The starting design was an antibody Fv, modelled with loops from both chains resting against the helices and loops of a rhodanese protein from Methylococcales.

Target sequence: MIDVKEDFVLIDAHPTEEYNLAYIDGARHFGFQSNHLGNWEKDVAMPNNPTKEDYRAVLGSDKNKKIVIYCGLTKCGRSHNAASWAKKLGYTNLYRMPGGISAWIDAGYSYKTNLNK

Starting Fv: VH: DVQLQESGPSLVKPSQTLSLTCSVTGDPDDDEYWSWIRKFPGNRLEYMGYVYLGRLTYYNPSLKSRISITRDTSKNQYYLDLNSVTTEDTATYYCANLRRGYWGQGTLVTVSA VL: DIVLTQSPATLSVTPGNSVSLSCRASQSVGSFLHWYQQKSHESPRLLIKYATNLESGIPSRFRGRGRGTRFRLSINSVETEDFGMYFCQQSLYYPYTFGGGTKLEIK

Predicted structure:
């Protein structure tokens, strides 16, 4: 990150199990499948059948706020799927993080895990 | 379509290292983690561990320091090394992408003198 | 480790009848419980994710229910291709663990 601290929402688009393996500190979580089918129930990769309203809560009330979405190693269908649904829900300032969490780790930045024992 | 295939020896002597290869074919367009699972005689399944993003690993504590899971980025292959095997390591070994529910066909490895 | 106990160990059924298979966890796994089928000489096949979500391509006669510590897999009107092993797997705690399996066989 440059010296200017930018206020944005960071979204991890991994399914829950992969999110628990490694995520960027401060990321909010909502998992999506790799393939964008345009069907909410088929596109979401989360337990407990969350709704579009649950996703809105993760994205936040300000539809113009900068939102950055990531997943794994390279260009990831999950982050595309997450962005596509956010756009359908009226969010206008969407970005995908190139190289995903793998590039974050390669750059030496810290990450968190939620491995339950 | 992602497909997985295990390869390696079917017979290993006690105290040796069991080494298996998982070859991955298809066009994965998102991150994957790759797991090894084994099925003992009597149908008991044991999760052995994973490699994630080619560098982050987890190993079942039951295997202690005997296990290593590694990646060859140039060949789209993942490896299992299990050191110091005994007859209790006789099992069918699977590589798997549990996220997508894909498993290899499995390979039976017998540990016998 | 989370122990998954499946019952019954073997279930004999005449095709056309319905069955229910049980998986009980030693502590809550929430909805992080998945069902697999494994036929003789085949790889495991994912049927249901997150307790209730039927995988694409799996017949609608399969249904998953449950949350926490108690889970069931139902098969309405069993067909001949359904015979084989069924096991549950949890993904909330490491190491991931599997149930001991239920063998579904023809009566």
């Amino acid at each position: 990150m440059i010296d200017v601290k930018e206020d944005f929402v960071l979204i991890d688009a991994h399914p829950t199990e992969e999110y628990n393996l490694a995520y960027i500190d401060g990321a909010r979580h909502f998992g999506f499948q790799s393939n964008h089918l345009g069907n909410w129930e088929k596109d979401v990769a989360m337990p407990n059948n969350p709704t579009k309203e649950d996703y809105r809560a993760v994205l936040g009330s300000d539809k113009n706020k900068k939102i950055v979405i990531y997943c794994g190693l390279t260009k990831c269908g999950r982050s595309h799927n997450a962005a596509s649904w956010a756009k359908k829900l009226g969010y206008t300032n969407l970005y995908r993080m190139p190289g995903g969490i793998s590039a974050w780790i390669d750059a030496g930045y810290s990450y968190k895990t939620n491995l339950n024992k | 379509d992602v497909q997985l295939q295990e390869s390696g020896p079917s017979l290993v002597k006690p105290s040796q290292t069991l080494s298996l290869t998982c070859s991955v074919t298809g066009d994965p367009d998102d991150d994957e983690y790759w797991s090894w699972i084994r099925k003992f005689p009597g149908n008991r399944l044991e999760y052995m561990g994973y490699v994630y993003l080619g560098r982050l690993t987890y190993y079942n504590p039951s295997l202690k320091s005997r296990i290593s899971i590694t990646r060859d980025t140039s060949k789209n292959q993942y490896y299992l090394d299990l050191n110091s095997v005994t007859t209790e390591d006789t099992a069918t070994y699977y590589c798997a992408n549990l996220r997508r529910g894909y498993w290899g066909q499995g390979t039976l490895v017998t540990v016998s003198a | 480790d989370i122990v998954l106990t499946q019952s019954p160990a073997t279930l004999s059924v005449t095709p056309g009848n319905s069955v229910s298979l049980s998986c009980r966890a030693s502590q809550s796994v929430g909805s992080f419980l998945h069902w697999y089928q494994q036929k003789s000489h085949e790889s495991p096949r994912l049927l249901i994710k997150y307790a209730t979500n039927l995988e694409s391509g799996i017949p609608s006669r399969f249904r998953g229910r449950g949350r926490g510590t108690r889970f069931r897999l139902s098969i309405n009107s069993v067909e001949t291709e359904d015979f084989g092993m069924y096991f549950c797997q949890q993904s909330l705690y490491y190491p991931y663990t599997f149930g001991g399996g239920t063998k579904l066989e023809i009566k």

Residues are numbered sequentially along each chain, not by an antibody convention. Tyrosines from both chains gathered around target Leu21. Heavy-chain Arg99 and Arg55 formed salt bridges with target Glu18 and Asp106, respectively, while the light chain hydrogen-bonded to target Glu17, Asn48 and Asn116. Binding was never measured; all structures and effects described here were predicted by a model. Each mutant was made from the best design so far, called the template.

## Light-chain Gly30

The first edit changed light-chain glycine 30 to glutamate in CDR-L1, where the glycine had no lasting contact with the target. Predicted affinity increased, and the mutant became the template.

The glutamate made no lasting contact either. Elsewhere, heavy-chain Asp29 and Asp31 replaced Asp30 as salt-bridge partners of target Arg78, and heavy-chain Arg55 gained a hydrogen bond to the backbone of target Ser102, while bonds to target Ser34 and Asn48 disappeared. The benefit may therefore have been indirect.

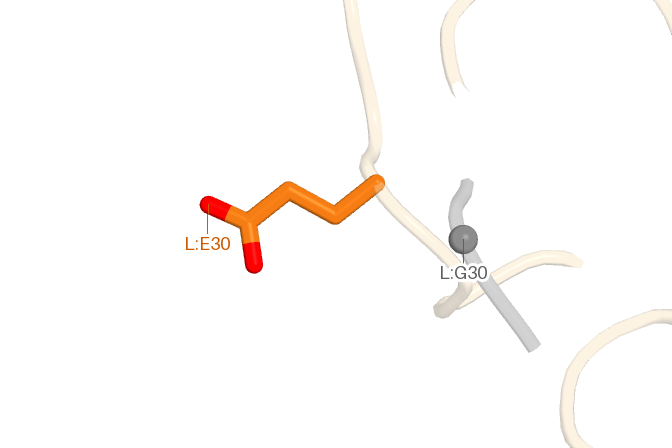
Light-chain glycine 30 to glutamate, with the old residue gray and the new orange; target residues, blue in close-ups, are too distant to appear here. Only one of the repeated predictions is pictured each time, with dashes for its possible hydrogen bonds; a bond that most other predictions lack is treated as absent in the text.

## Heavy-chain Glu32

In CDR-H1, changing heavy-chain glutamate 32 to aspartate shortened a side chain that only grazed target Glu18. Predicted affinity was essentially unchanged, and the template was kept. The aspartate had no regular partner on the target, suggesting that the length of this peripheral acid mattered little.

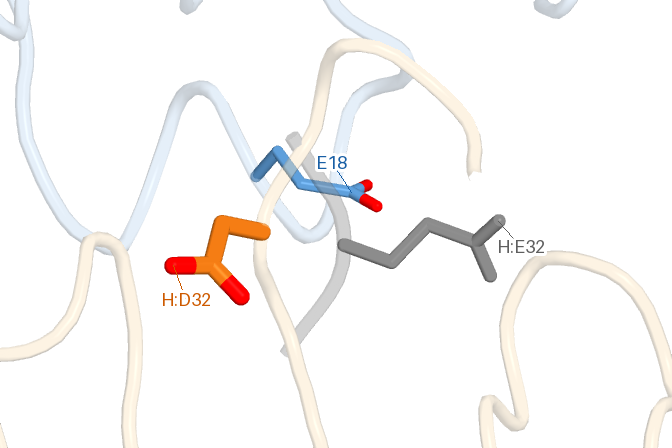
Heavy-chain glutamate 32 to aspartate, beside target Glu18.

## Heavy-chain Tyr52

Changing heavy-chain tyrosine 52 to glycine removed a CDR-H2 side chain that hydrogen-bonded to target His14 and lay against target Glu18 and Leu21. Predicted affinity fell sharply.

Glycine kept none of these contacts, and a backbone hydrogen bond between light-chain Tyr94 and target Asn116 also went. The tyrosine probably did two jobs, its ring covering nonpolar surface while its hydroxyl supplied a polar partner.

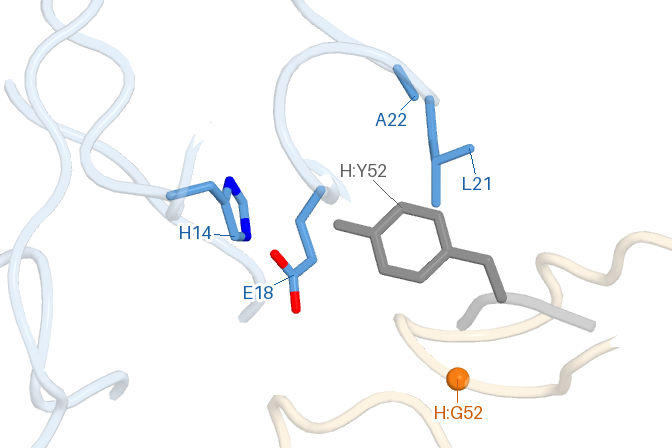
Heavy-chain glycine in place of tyrosine 52, with target His14, Glu18, Leu21 and Ala22.

## Aspartate at heavy-chain position 52

The same contacts with target His14, Glu18 and Leu21 were at stake in the edit of heavy-chain tyrosine 52 to aspartate. A large decrease in predicted affinity followed.

Aspartate found no stable partner, the Fv shifted, and heavy-chain Tyr33 lost contact with target Leu21. A short carboxylate was probably ill suited to a site bordered by a leucine and another acid.

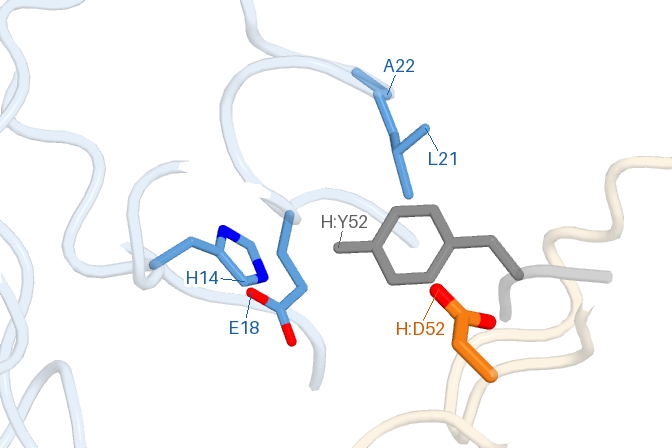
Heavy-chain tyrosine 52 to aspartate, among target His14, Glu18, Leu21 and Ala22.

## Arginine at heavy-chain position 52

Editing heavy-chain tyrosine 52 to arginine put a long, positive side chain in place of the ring that met target His14, Glu18 and Leu21. Predicted affinity again fell steeply, so the template retained its tyrosine.

In a shifted pose, arginine still hydrogen-bonded to target His14, but it lacked the ring's packing and lay near the like charge of target Arg78. All three replacements had lost the contacts with target Glu18 and Leu21, suggesting that a hydrogen bond alone was not enough.

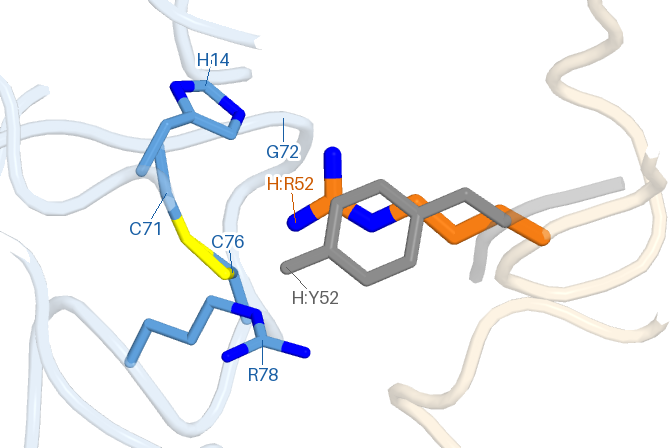
Heavy-chain tyrosine 52 to arginine, with the old binder overlaid on the new pose near target His14, Cys76 and Arg78.

## Heavy-chain Leu56

The edit of heavy-chain leucine 56 to valine trimmed a CDR-H2 residue that rested on target Ile105 and Tyr111. Predicted affinity held about level, and the edit was not adopted. Valine reached only target Tyr111, but a smaller hydrophobic contact apparently sufficed.

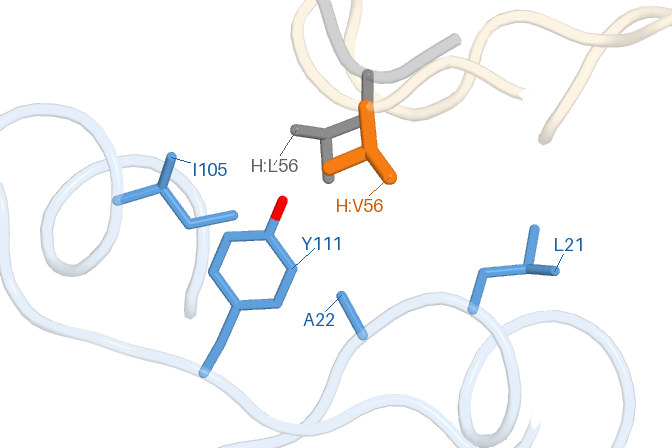
Heavy-chain leucine 56 to valine, with target Leu21, Ala22, Ile105 and Tyr111.

## Heavy-chain Leu53

Also in CDR-H2, heavy-chain leucine 53 was changed to isoleucine. The leucine had lain against a target loop at Gly72 and Leu73. Predicted affinity decreased greatly, and leucine stayed.

Isoleucine touched target Ser102 instead, and neighbouring heavy-chain Tyr52 lost its packing with target Glu18 and Leu21. Moving the branch closer to the backbone may have disturbed the seating of CDR-H2, even though size and hydrophobicity were conserved.

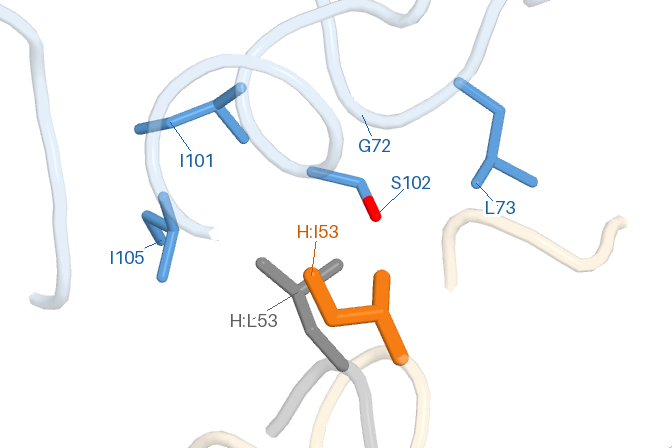
Heavy-chain leucine 53 to isoleucine, with target Gly72, Leu73 and Ser102.

## Light-chain Tyr50

Changing light-chain tyrosine 50 to histidine altered a CDR-L2 ring that hydrogen-bonded to target Glu17 and pressed against both that residue and target Pro47. Predicted affinity fell, and the mutant was set aside.

Histidine preserved the hydrogen bond and the proline contact but no longer packed along the glutamate. The smaller ring probably covered this patch less well, although the heavy chain's loss of salt bridges to target Arg78 may have contributed.

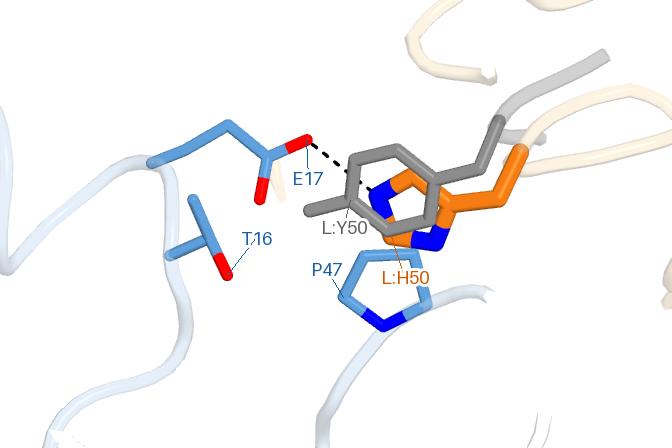
Light-chain tyrosine 50 to histidine, beside target Thr16, Glu17 and Pro47.

## Light-chain Tyr96

In CDR-L3, the edit of light-chain tyrosine 96 to leucine replaced a ring that merely brushed target Leu21. Predicted affinity rose sharply. This mutant, which also carried light-chain Glu30, became the template.

Leucine itself had no persistent target contact. Heavy-chain Arg55 settled against target Ser102, light-chain Ser31 and Phe32 regained target Asn48 and Pro47, and light-chain Tyr94 lost its backbone bond to target Asn116. Removing bulk may have let the surrounding loops sit better. The contacts did not fully explain the gain, however, since the same light-chain pairings had returned in mutants that brought no benefit.

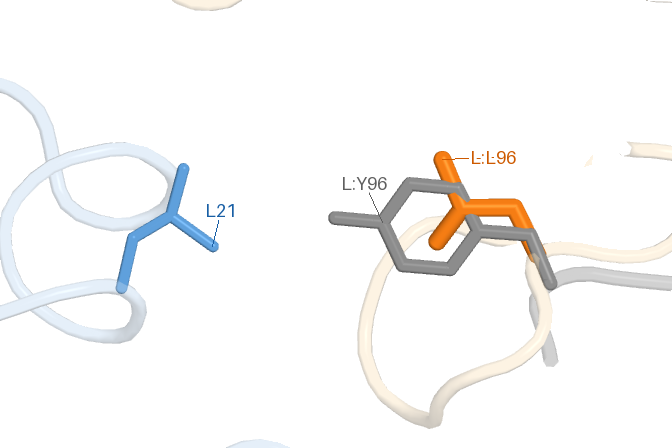
Light-chain tyrosine 96 to leucine, near target Leu21.

## Light-chain Ser31

The edit of light-chain serine 31 to arginine enlarged a CDR-L1 residue that hydrogen-bonded to target Asn48. The result was a steep fall in predicted affinity, and serine was retained.

Arginine kept that bond and added packing against the asparagine, but heavy-chain Asp31 lost its hydrogen bonds to target His14 and the Gly72 backbone. Accommodating a large residue at one edge may have loosened another.

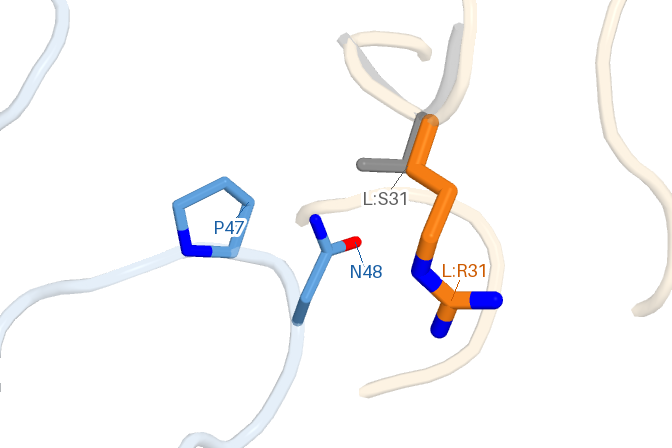
Light-chain serine 31 to arginine, with target Pro47 and Asn48.

## Heavy-chain Arg55

Heavy-chain arginine 55 was changed to methionine in CDR-H2. The arginine had formed a salt bridge with target Asp106 and both touched and hydrogen-bonded to target Ser102. Predicted affinity decreased by a wide margin, leaving the template as it was.

Methionine lay against target Leu73 instead, and heavy-chain Tyr52 came away from target Glu18 and Leu21. A neutral, nonpolar side chain presumably could not tether the loop to the polar face of the helix bearing target Asp106.

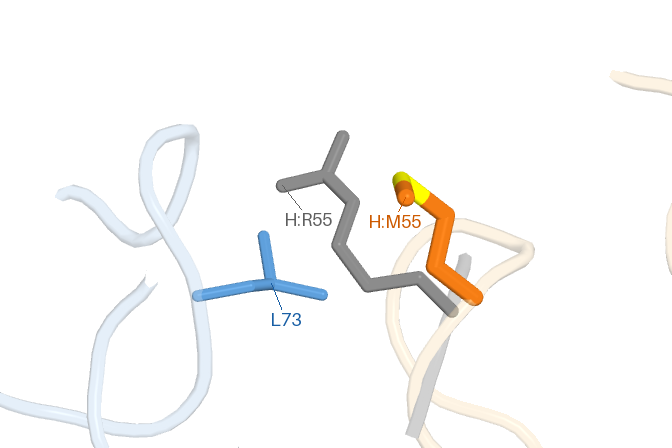
Heavy-chain arginine 55 to methionine, with the old binder overlaid on the new pose near target Leu73.

## Heavy-chain Arg99

Changing heavy-chain arginine 99 to glutamate reversed a charge in CDR-H3. The arginine had rested on target Pro15 and Glu18, forming a salt bridge with the latter, while lying near the positive target Arg78. Predicted affinity fell heavily, and the edit was dropped.

Glutamate still touched target Pro15 but brought its charge close to target Glu17 and Glu18. Replacing attraction with repulsion there probably outweighed any relief near target Arg78.

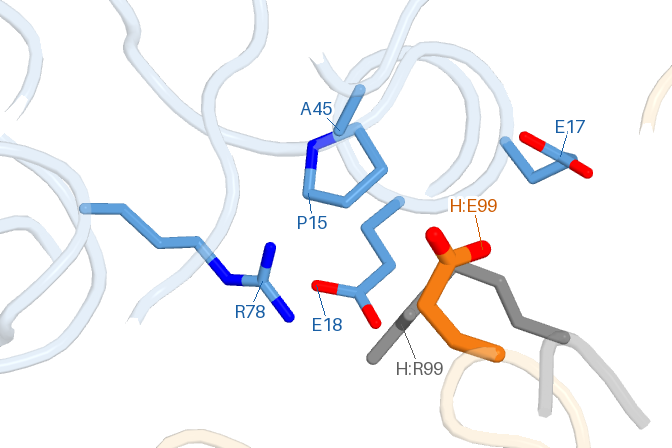
Heavy-chain arginine 99 to glutamate, among target Pro15, Glu17, Glu18 and Arg78.

## Serine at heavy-chain position 53

The edit of heavy-chain leucine 53 to serine put a small polar group where the template touched target Gly72. Predicted affinity decreased sharply, so leucine again stayed.

Serine contacted target Leu73 as the Fv moved. Heavy-chain Asp31 lost its bonds to target His14 and Gly72, and heavy-chain Tyr33 left target Leu21. Together with the isoleucine mutant, this suggested that leucine's particular shape helped position the heavy-chain loops.

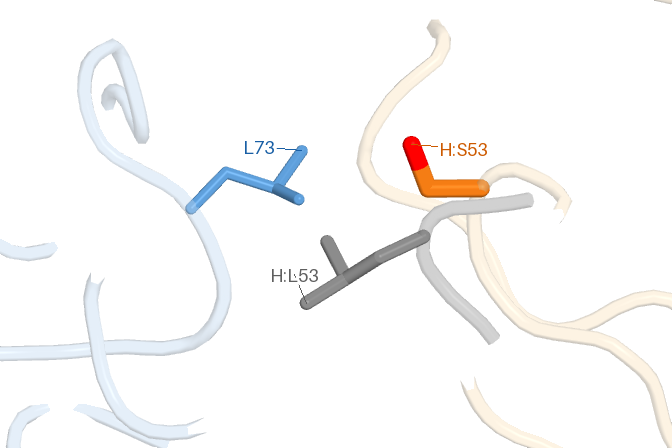
Heavy-chain leucine 53 to serine beside target Leu73, with the old binder superimposed on the new pose.

## Tryptophan at heavy-chain position 99

Editing heavy-chain arginine 99 to tryptophan introduced a broad ring where arginine had touched target Pro15 and paired with target Glu18. There was a large fall in predicted affinity, and the template stood.

Tryptophan lay against target Glu17 and Glu18 and hydrogen-bonded to the latter, while heavy-chain Tyr52 lost its packing. Neither replacement at this position could form the salt bridge, which pointed to a need for positive charge beside the target's acidic pair.

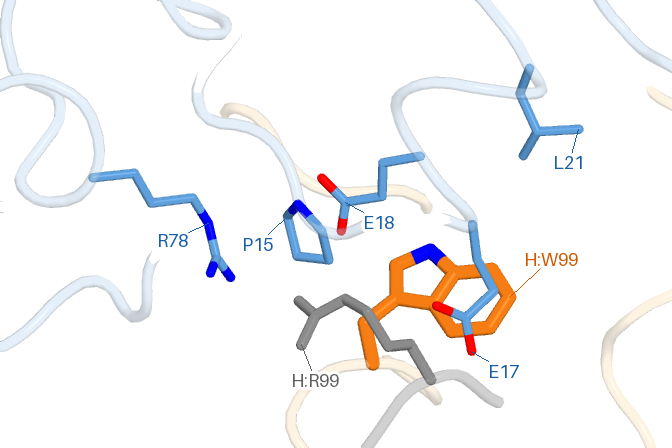
Heavy-chain arginine 99 to tryptophan, with target Pro15, Glu17, Glu18, Leu21 and Arg78.

## Tyrosine at heavy-chain position 55

The edit of heavy-chain arginine 55 to tyrosine replaced the partner of target Ser102 and Asp106 with a polar aromatic residue. Predicted affinity decreased, though less than with methionine, and arginine was kept.

Tyrosine only skimmed target Ser102 and Ile105, and heavy-chain Leu56 parted from target Tyr111. The missing salt bridge was the likely cost shared by both neutral replacements.

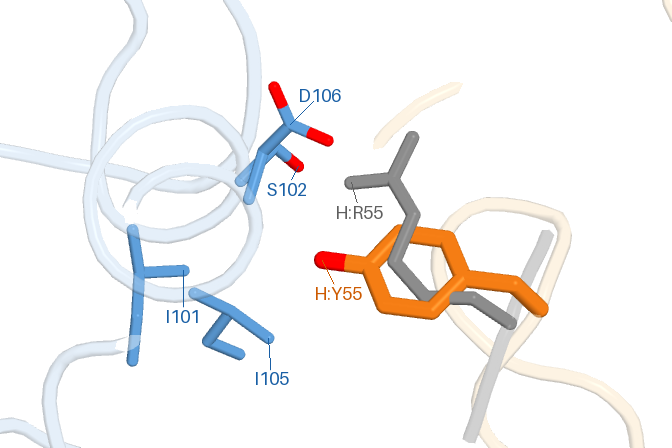
Heavy-chain arginine 55 to tyrosine, with target Ile101, Ser102, Ile105 and Asp106.

## What the predictions favored

The best design carried two edits, light-chain glycine 30 to glutamate and light-chain tyrosine 96 to leucine, and its predicted affinity had risen far above that of the starting Fv.

Final Fv: VH: DVQLQESGPSLVKPSQTLSLTCSVTGDPDDDEYWSWIRKFPGNRLEYMGYVYLGRLTYYNPSLKSRISITRDTSKNQYYLDLNSVTTEDTATYYCANLRRGYWGQGTLVTVSA VL: DIVLTQSPATLSVTPGNSVSLSCRASQSVESFLHWYQQKSHESPRLLIKYATNLESGIPSRFRGRGRGTRFRLSINSVETEDFGMYFCQQSLYYPLTFGGGTKLEIK

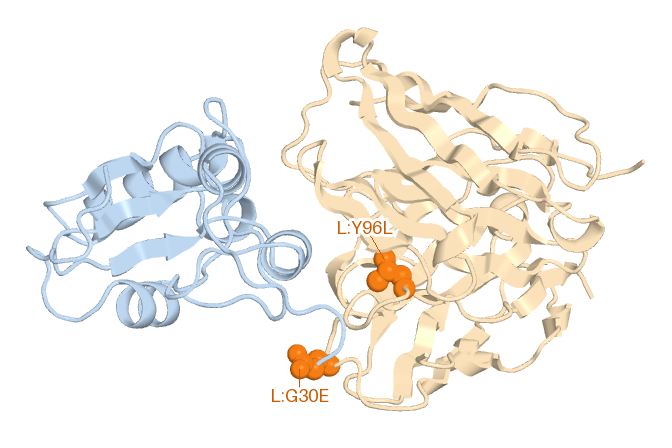
The final complex, with the target pale blue, the binder pale orange and the side chains that differ from the start shown as orange spheres.

The predictions favored an aromatic cluster around target Leu21, formed by heavy-chain Tyr33, Tyr50 and Tyr52 and light-chain Tyr94. Of these, only Tyr52 was varied, and it appeared to need both packing and a hydrogen bond to target His14. They also favored arginines at heavy-chain positions 55 and 99, facing target Asp106 and Glu18, leucine at heavy-chain position 53 against target Gly72, tyrosine at light-chain position 50 over target Glu17, and a small hydrogen-bonding residue at light-chain position 31 beside target Asn48.

The changes to avoid, on this computed evidence, were removing either positive charge, replacing heavy-chain Tyr52 or light-chain Tyr50, reshaping heavy-chain Leu53 and putting a bulky cation at light-chain position 31. Conservative shortening was tolerated at heavy-chain positions 32 and 56. Both increases in predicted affinity came from light-chain positions with little or no target contact, with the main contacting residues left in place.